# Designing a minibinder for the Hypericibacter nucleoside diphosphate kinase regulator

How can a binder cover exposed hydrocarbon when charged groups lie right beside it? This mostly helical site on the nucleoside diphosphate kinase regulator from Hypericibacter mixes leucines, isoleucines, valines and a tyrosine with aspartates and a lysine. None of these binders has been made or assayed, so all structures and outcomes are computed.

Target sequence: MGPIESPKPLPRIRIEKRDYEQLDLLVGSAAKHQNGEVLDYLVGELIRAEIVEDGGLPVSVVGMGSRVRFRDEGSGAVRIVTLVFPAEKSRHPDGVSILTPVGAALIGLSEGQSIAYRGADARTRRITVTRVWPRG

Starting binder, 88 residues: MSEEEMKRLEKELREGMILLKYKIGKQMGDSPNGEEMVEKLRSNEENKEKLLKVVKEILKELGNNPEKYKEIIEILKKAIKILEKMSQ

Computed backbone of the complex, before any changes:
């Protein structure tokens, strides 16, 4: 099942070519070991993404390794996380894996953009990215 | 063919290739055959002539069990059509 449909248009997402290549490898290898809505969702995002050349991703766009502040629009809660590949999670106390509902929802969003996704509790959530820091 | 049509076909091909690799991995799992197919697709994506050959080889092999691989076969056939059109 792909991204949660909503009356609002899906936000434009951009993914840097090097991240896209790693994510392509990841979804291919994870497909045999993971049953899940999250992987289907991530594949849908990769399909619709605009691919930008290495070095061309604005700092305001969430990439792999970005530190991201976002707000849950339903609860008002604000979180700051680092978006990571699964293998990197142990090195990042604030890491959120790309293979989680919120992680897959964040990739490629720009500051100010919102997206709806289905959380692990099966509830539809909407988040807004409020700040992006590149990892460097 | 127009530049706009070629750009659209390239986008459709890219979308097809990620979906193809994902579906093969999901359905064929740990089989060495499935892993080989994904690797051949990945290593040849930048050469449309070689990619067309690879996609045709995979279609021939999976076509031996068409009910089992129906969805994958449909993606393969679409990719062949796109690749042949791009060679004009």
């Amino acid at each position: 099942m792909g991204p949660i449909e909503s009356p609002k248009p899906l936000p434009r997402i951009r993914i840097e070519k090097r991240d896209y290549e790693q994510l392509d490898l990841l979804v291919g290898s994870a497909a045999k070991h993971q049953n899940g809505e999250v992987l289907d969702y991530l594949v849908g995002e990769l399909i619709r993404a605009e691919i930008v050349e290495d070095g061309g991703l604005p700092v305001s766009v969430v990439g792999m390794g970005s530190r991201v502040r976002f707000r849950d629009e339903g609860s008002g809660a604000v979180r700051i996380v680092t978006l990571v590949f699964p293998a990197e999670k142990s090195r990042h106390p604030d890491g959120v894996s790309i293979l989680t509902p919120v992680g897959a929802a964040l990739i490629g969003l720009s500051e100010g953009q919102s997206i709806a996704y289905r959380g692990a509790d099966a509830r539809t959530r909407r988040i807004t990215v409020t700040r992006v820091w590149p990892r460097g | 063919m127009s530049e706009e049509e070629m750009k659209r076909l390239e986008k459709e091909l890219r979308e097809g290739m990620i979906l193809l690799k994902y579906k093969i991995g999901k359905q064929m799992g740990d089989s060495p055959n499935g892993e080989e197919m994904v690797e051949k697709l990945r290593s040849n994506e930048e050469n449309k002539e070689k990619l067309l050959k690879v996609v045709k080889e995979i279609l021939k092999e999976l076509g031996n069990n068409p009910e089992k691989y129906k969805e994958i076969i449909e993606i393969l056939k679409k990719a062949i059509k796109i690749l042949e059109k791009m060679s004009q």

The binder's first helix supplies most of the starting contacts. Each round mutates the parent sequence, meaning the best design so far.

## Round 1: G25N

Problem: What happens when G25N adds a side chain to the binder's first helix?

Solution: Predicted binding is improved, and N25 enters the parent sequence. Glycine only grazes target G28, A31 and K32. Asparagine rests against G28 and K32 and hydrogen-bonds to the G28 backbone, probably using space that the target's glycine leaves open.

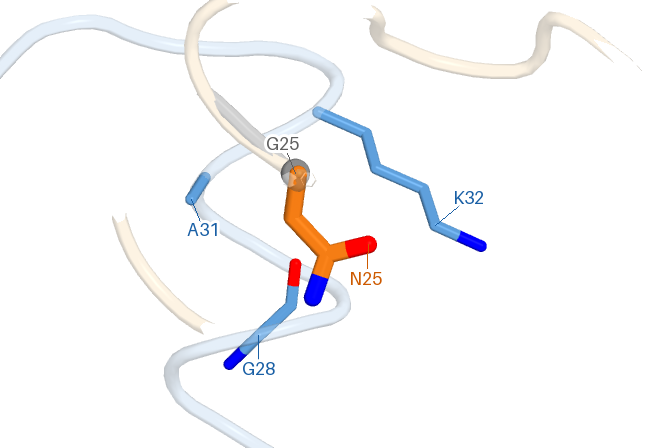
G25N beside target G28, A31 and K32, with the old side chain gray, the new one orange and target residues blue. Throughout, dashed lines are the polar contacts of just the one model drawn; some don't hold up in repeat predictions, and the text doesn't count them.

## Round 2: E49K

Problem: E49K reverses a charge in the binder's third helix. Does it matter?

Solution: Computed binding goes down sharply. E49 has no lasting target contact, yet the variant cannot be placed reliably on the target. The contacts do not explain this loss.

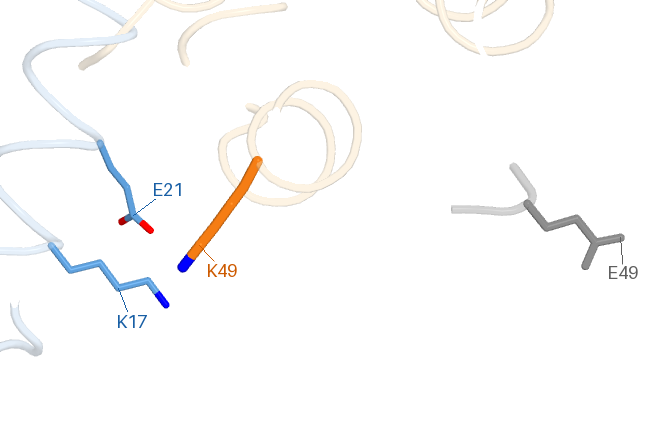
E49K, laid onto the earlier design's pose, near target K17 and E21.

## Round 3: R14I

Problem: How does R14I, a hydrophobic replacement in the first helix, fare?

Solution: It scores far below the parent sequence. Arginine lies against target Y20, which isoleucine hardly reaches. The shorter, branched side chain seems unable to span the gap.

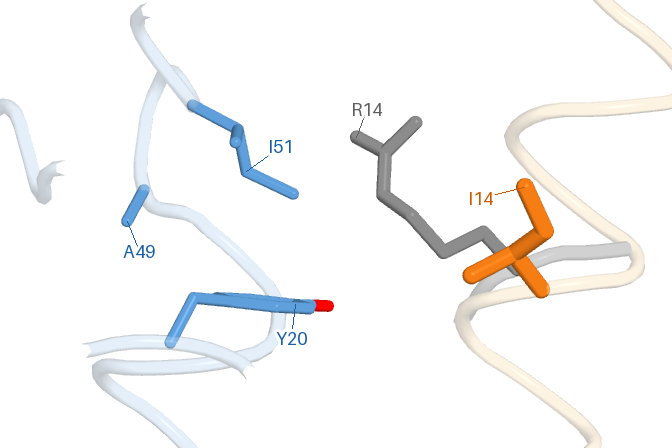
R14I with target Y20, A49 and I51.

## Round 4: I18Y

Problem: I18Y puts an aromatic ring on the first helix. What follows?

Solution: Predicted binding is greatly reduced. Tyrosine keeps isoleucine's contacts with target Y20, L46 and I47 and adds D24 and V43, but binder R42 loses target L25. The ring may be too bulky, shifting the binder even while touching more of the target.

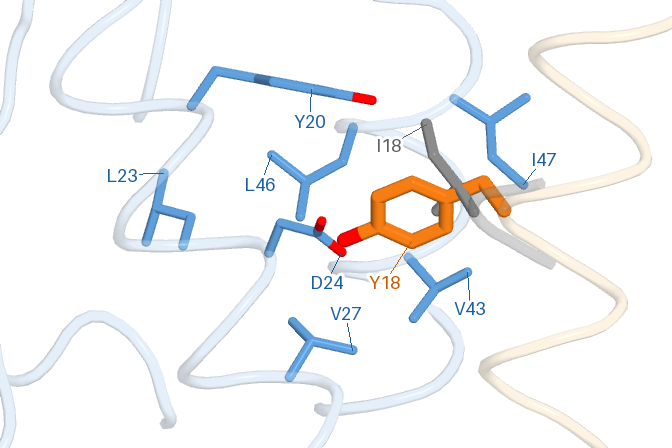
I18Y among target Y20, D24, V43, L46 and I47.

## Round 5: K26W

Problem: What does K26W, trading charge for bulk on the first helix, do?

Solution: Computed binding goes down. Lysine's salt bridge to target D40 gives way to tryptophan contacts with target A31, Q34 and N35, while binder R14 gains hydrogen bonds to the target backbone at L46 and A49. The charge pair is apparently worth more than these gains.

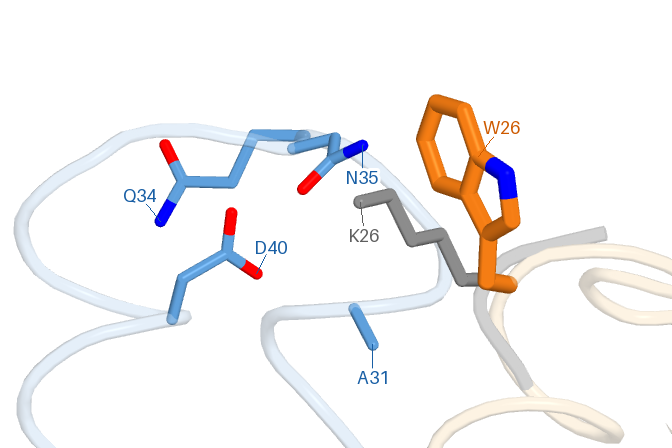
K26W near target A31, Q34, N35 and D40.

## Round 6: K21Q and N25Y

Problem: How do K21Q and N25Y, both on the first helix, perform together?

Solution: The pair scores far below the parent sequence. Binder Q21 loses lysine's salt bridge to target D24. Binder Y25 still meets target G28 and K32, but without the backbone hydrogen bond. Lost charge, added bulk or both could be responsible.

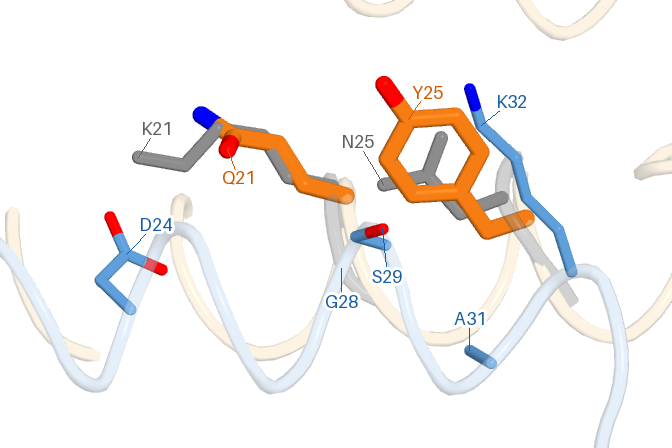
K21Q and N25Y with target D24, G28 and K32.

## Round 7: N25R

Problem: N25R makes binder position 25 long and positive. What is the effect?

Solution: Computed binding goes down steeply. Arginine still touches target G28 and K32 but loses the hydrogen bond, and binder I18 parts from target I47. Repulsion from the positive K32 is a likely contributor.

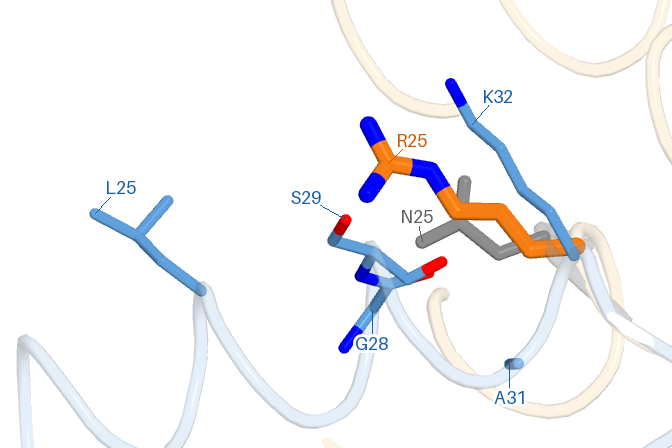
N25R facing target G28, A31 and K32.

## Round 8: Y22P

Problem: How does the first helix respond to Y22P?

Solution: Predicted binding is much reduced. Tyrosine covers target V27, A31, L39 and V43 and hydrogen-bonds to D40, whereas proline retains only V27. Binder K26 also loses its salt bridge to target D40. Besides uncovering this hydrophobic patch, proline may distort the helix.

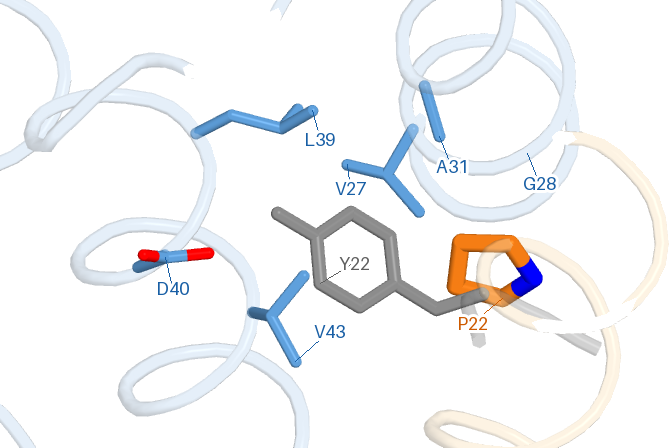
Y22P with target V27, A31, L39, D40 and V43.

## Round 9: R42K

Problem: R42K exchanges positive residues on the binder's second helix. Are they equivalent?

Solution: Lysine scores below arginine. R42 leans on target L25, which lysine only brushes. Since the charge is retained, arginine's reach and flat end probably make the difference.

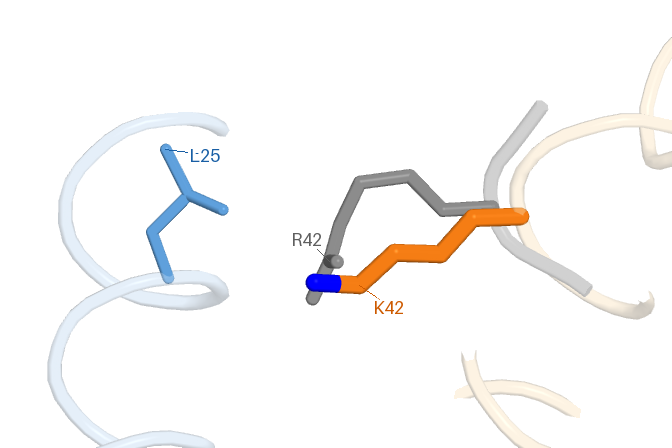
R42K beside target L25.

## Round 10: E35M

Problem: What comes of removing a second-helix charge with E35M?

Solution: Predicted binding is essentially unchanged, and E35 stays. Methionine gives up the salt bridge to target K32, while binder R14 gains a hydrogen bond to the backbone of target A49. The bridge may be worth little, or the gain may offset it.

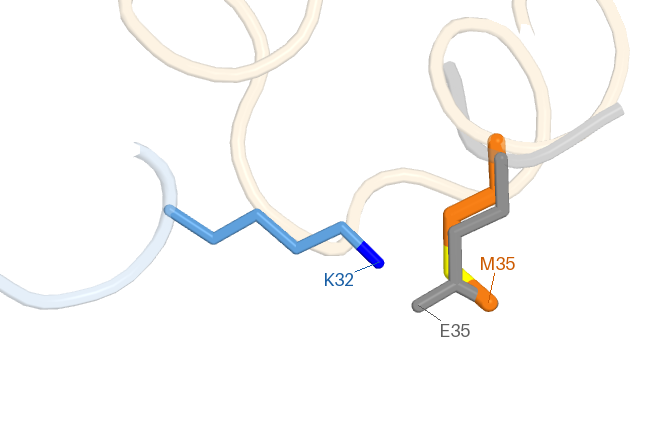
E35M beside target K32.

## Round 11: Y22W and E35V

Problem: Y22W enlarges a first-helix ring while E35V removes a second-helix charge. What results?

Solution: The variant scores far below the parent sequence. No reliable bound arrangement emerges, so the fate of the tyrosine's hydrophobic contacts is unknown. Because E35M is tolerated, suspicion falls on tryptophan's size, but valine is a poor helix former and neither mutation is tested alone.

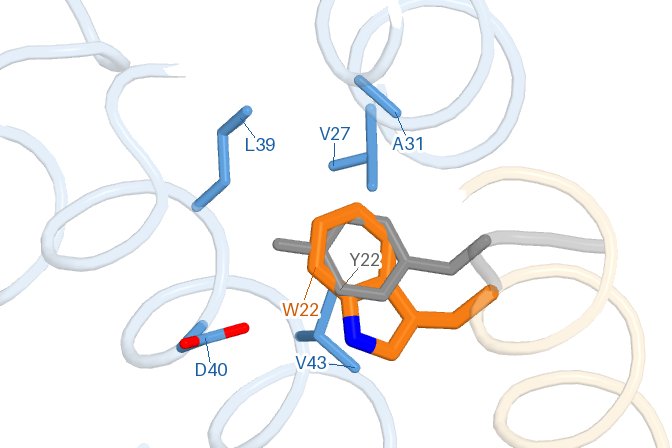
Y22W with target V27, A31, L39, D40 and V43.

## Round 12: I18L

Problem: I18L moves a side-chain branch on the first helix. How does it compare?

Solution: Computed binding goes up, and L18 is carried forward. Leucine keeps target Y20, L46 and I47 and also reaches D24. Binder R42 gains a salt bridge to that aspartate, although the negative binder E45 also comes near it. Tyrosine reaches D24 too, so leucine's advantage is probably a better shape without extra bulk.

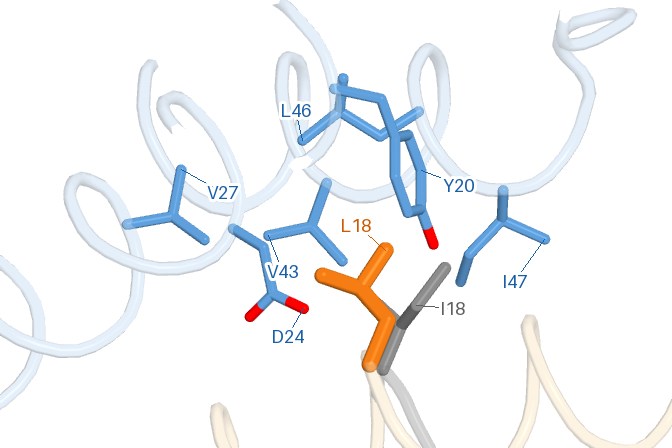
I18L among target Y20, D24, L46 and I47.

## Round 13: Y22R

Problem: What happens when Y22R replaces a first-helix ring with a charged chain?

Solution: Predicted binding is sharply reduced. Arginine retains target V27, L39 and V43, forms a salt bridge with D40 and hydrogen-bonds to the G36 backbone, but loses A31. Binder N25 switches backbone partners, and both it and binder E35 lose target K32. The new polar bonds seem a poor substitute for the fit of tyrosine's ring.

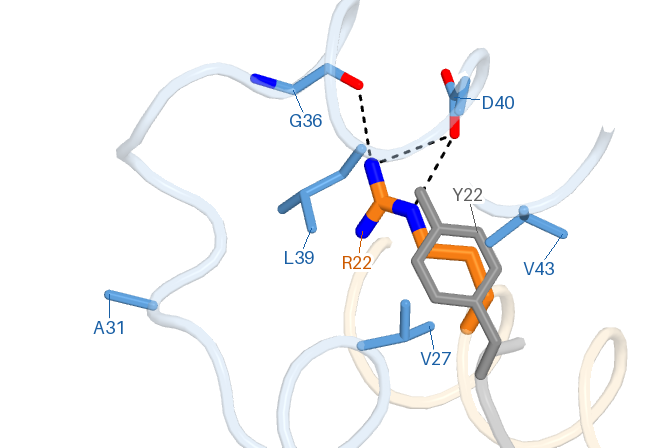
Y22R with target V27, A31, G36, L39, D40 and V43.

## Round 14: L59Y

Problem: Does L59Y, in the binder's third helix, make a difference?

Solution: It scores about level with the parent sequence and is not kept. Consistent with that, neither side chain makes a persistent contact with the target.

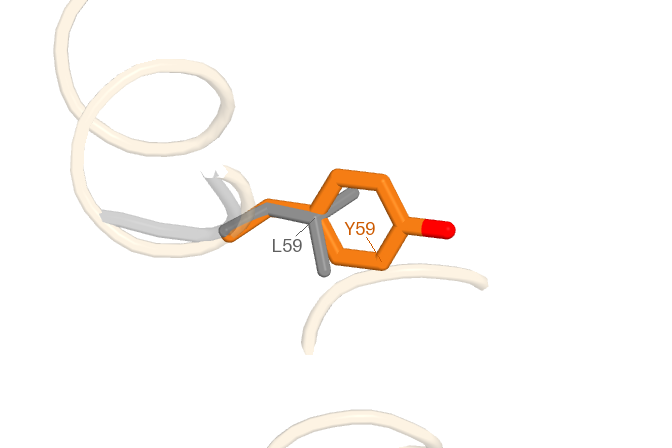
L59Y, with no target residue close enough to be drawn.

## Round 15: N25D

Problem: N25D turns a first-helix amide into a similarly sized acid. What changes?

Solution: Computed binding holds roughly steady, and N25 remains. Aspartate keeps the contacts with target G28 and K32 without the backbone hydrogen bond. That bond may be dispensable, or attraction to the lysine may compensate.

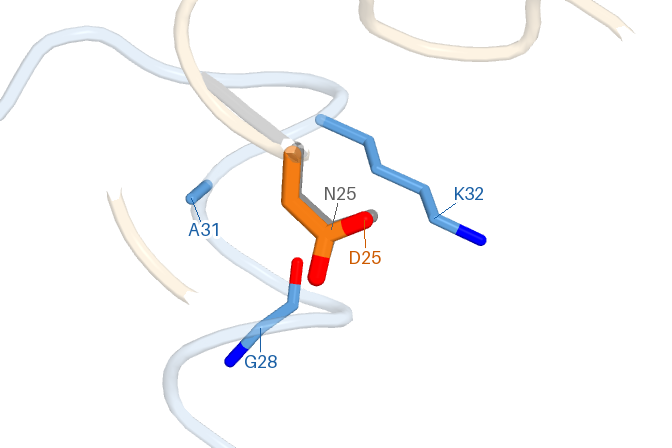
N25D near target G28, A31 and K32.

## Round 16: N25L

Problem: How does the nonpolar N25L fare at the same position?

Solution: Predicted binding is reduced. Leucine touches target G28 but loses both K32 and the hydrogen bond. Taken together, the variants suggest that this position suits a compact polar side chain without positive charge.

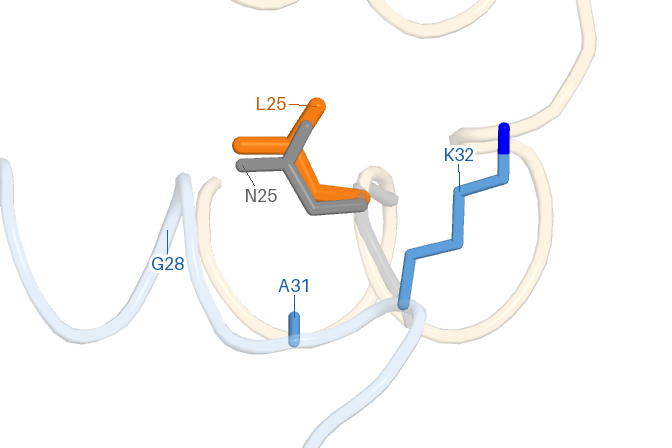
N25L near target G28, A31 and K32.

## Round 17: E15Q and I58V

Problem: What do E15Q in the first helix and I58V in the third do together?

Solution: The pair scores above the parent sequence, and both are kept. Glutamine preserves glutamate's contact with target I47 and adds a hydrogen bond to its backbone, as an amide donor can. Binder R14 regains hydrogen bonds, also seen in the starting design, to target Y20 and the L46 and I47 backbone, while binder R42 loses its bridge to target D24. Position 58 has no stable target contact before or after, so E15Q is the likelier cause, though it is not isolated.

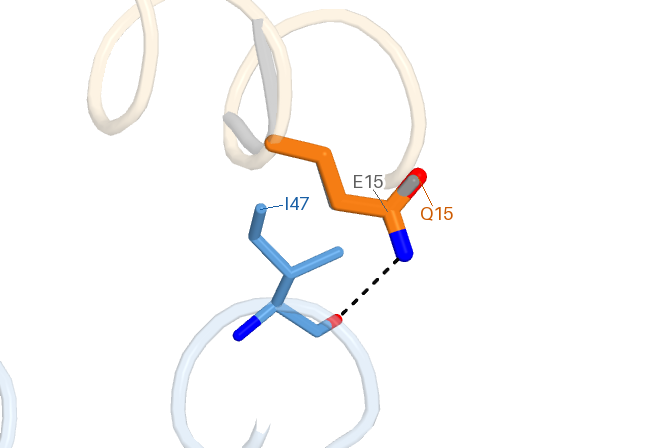
E15Q beside target I47.

## What this target wants from a binder

The best design combines G25N, I18L, E15Q and I58V. It scores far above the start, and its interface is predicted with confidence.

Final sequence: MSEEEMKRLEKELRQGMLLLKYKINKQMGDSPNGEEMVEKLRSNEENKEKLLKVVKEVLKELGNNPEKYKEIIEILKKAIKILEKMSQ

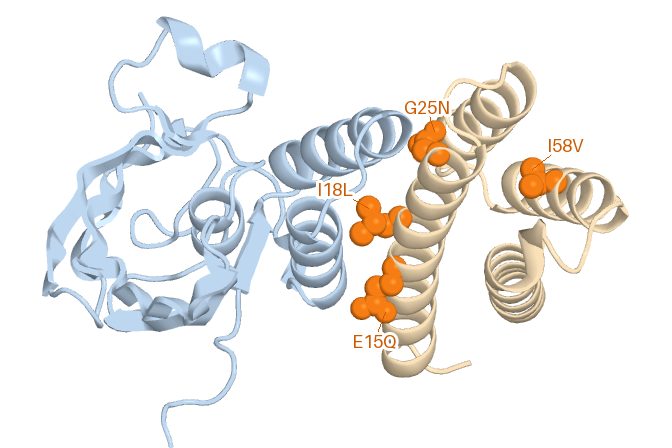
The final complex, with the target pale blue, the binder pale orange and side chains that differ from the start as orange spheres.

The predictions favor an interface carried by the binder's first helix. Leucine at 18 covers target Y20, L46 and I47, and tyrosine at 22 covers target V27, A31, L39 and V43.

Around that core, they favor arginine at 14 and possibly glutamine at 15 for the target backbone near I47, and asparagine or aspartate at 25 opposite target G28. Binder K26 pairs with target D40 and binder K21 with target D24, although K21 is never changed alone. On the second helix, arginine at 42 reaches target L25, while the charge at binder position 35 appears optional.

The predictions argue against shortening binder residue 14 or 42, an aromatic ring at 18 or 26, proline or arginine at 22, and a positive or greasy side chain at 25. Extra contacts do not reliably improve computed binding when they disturb those already in place.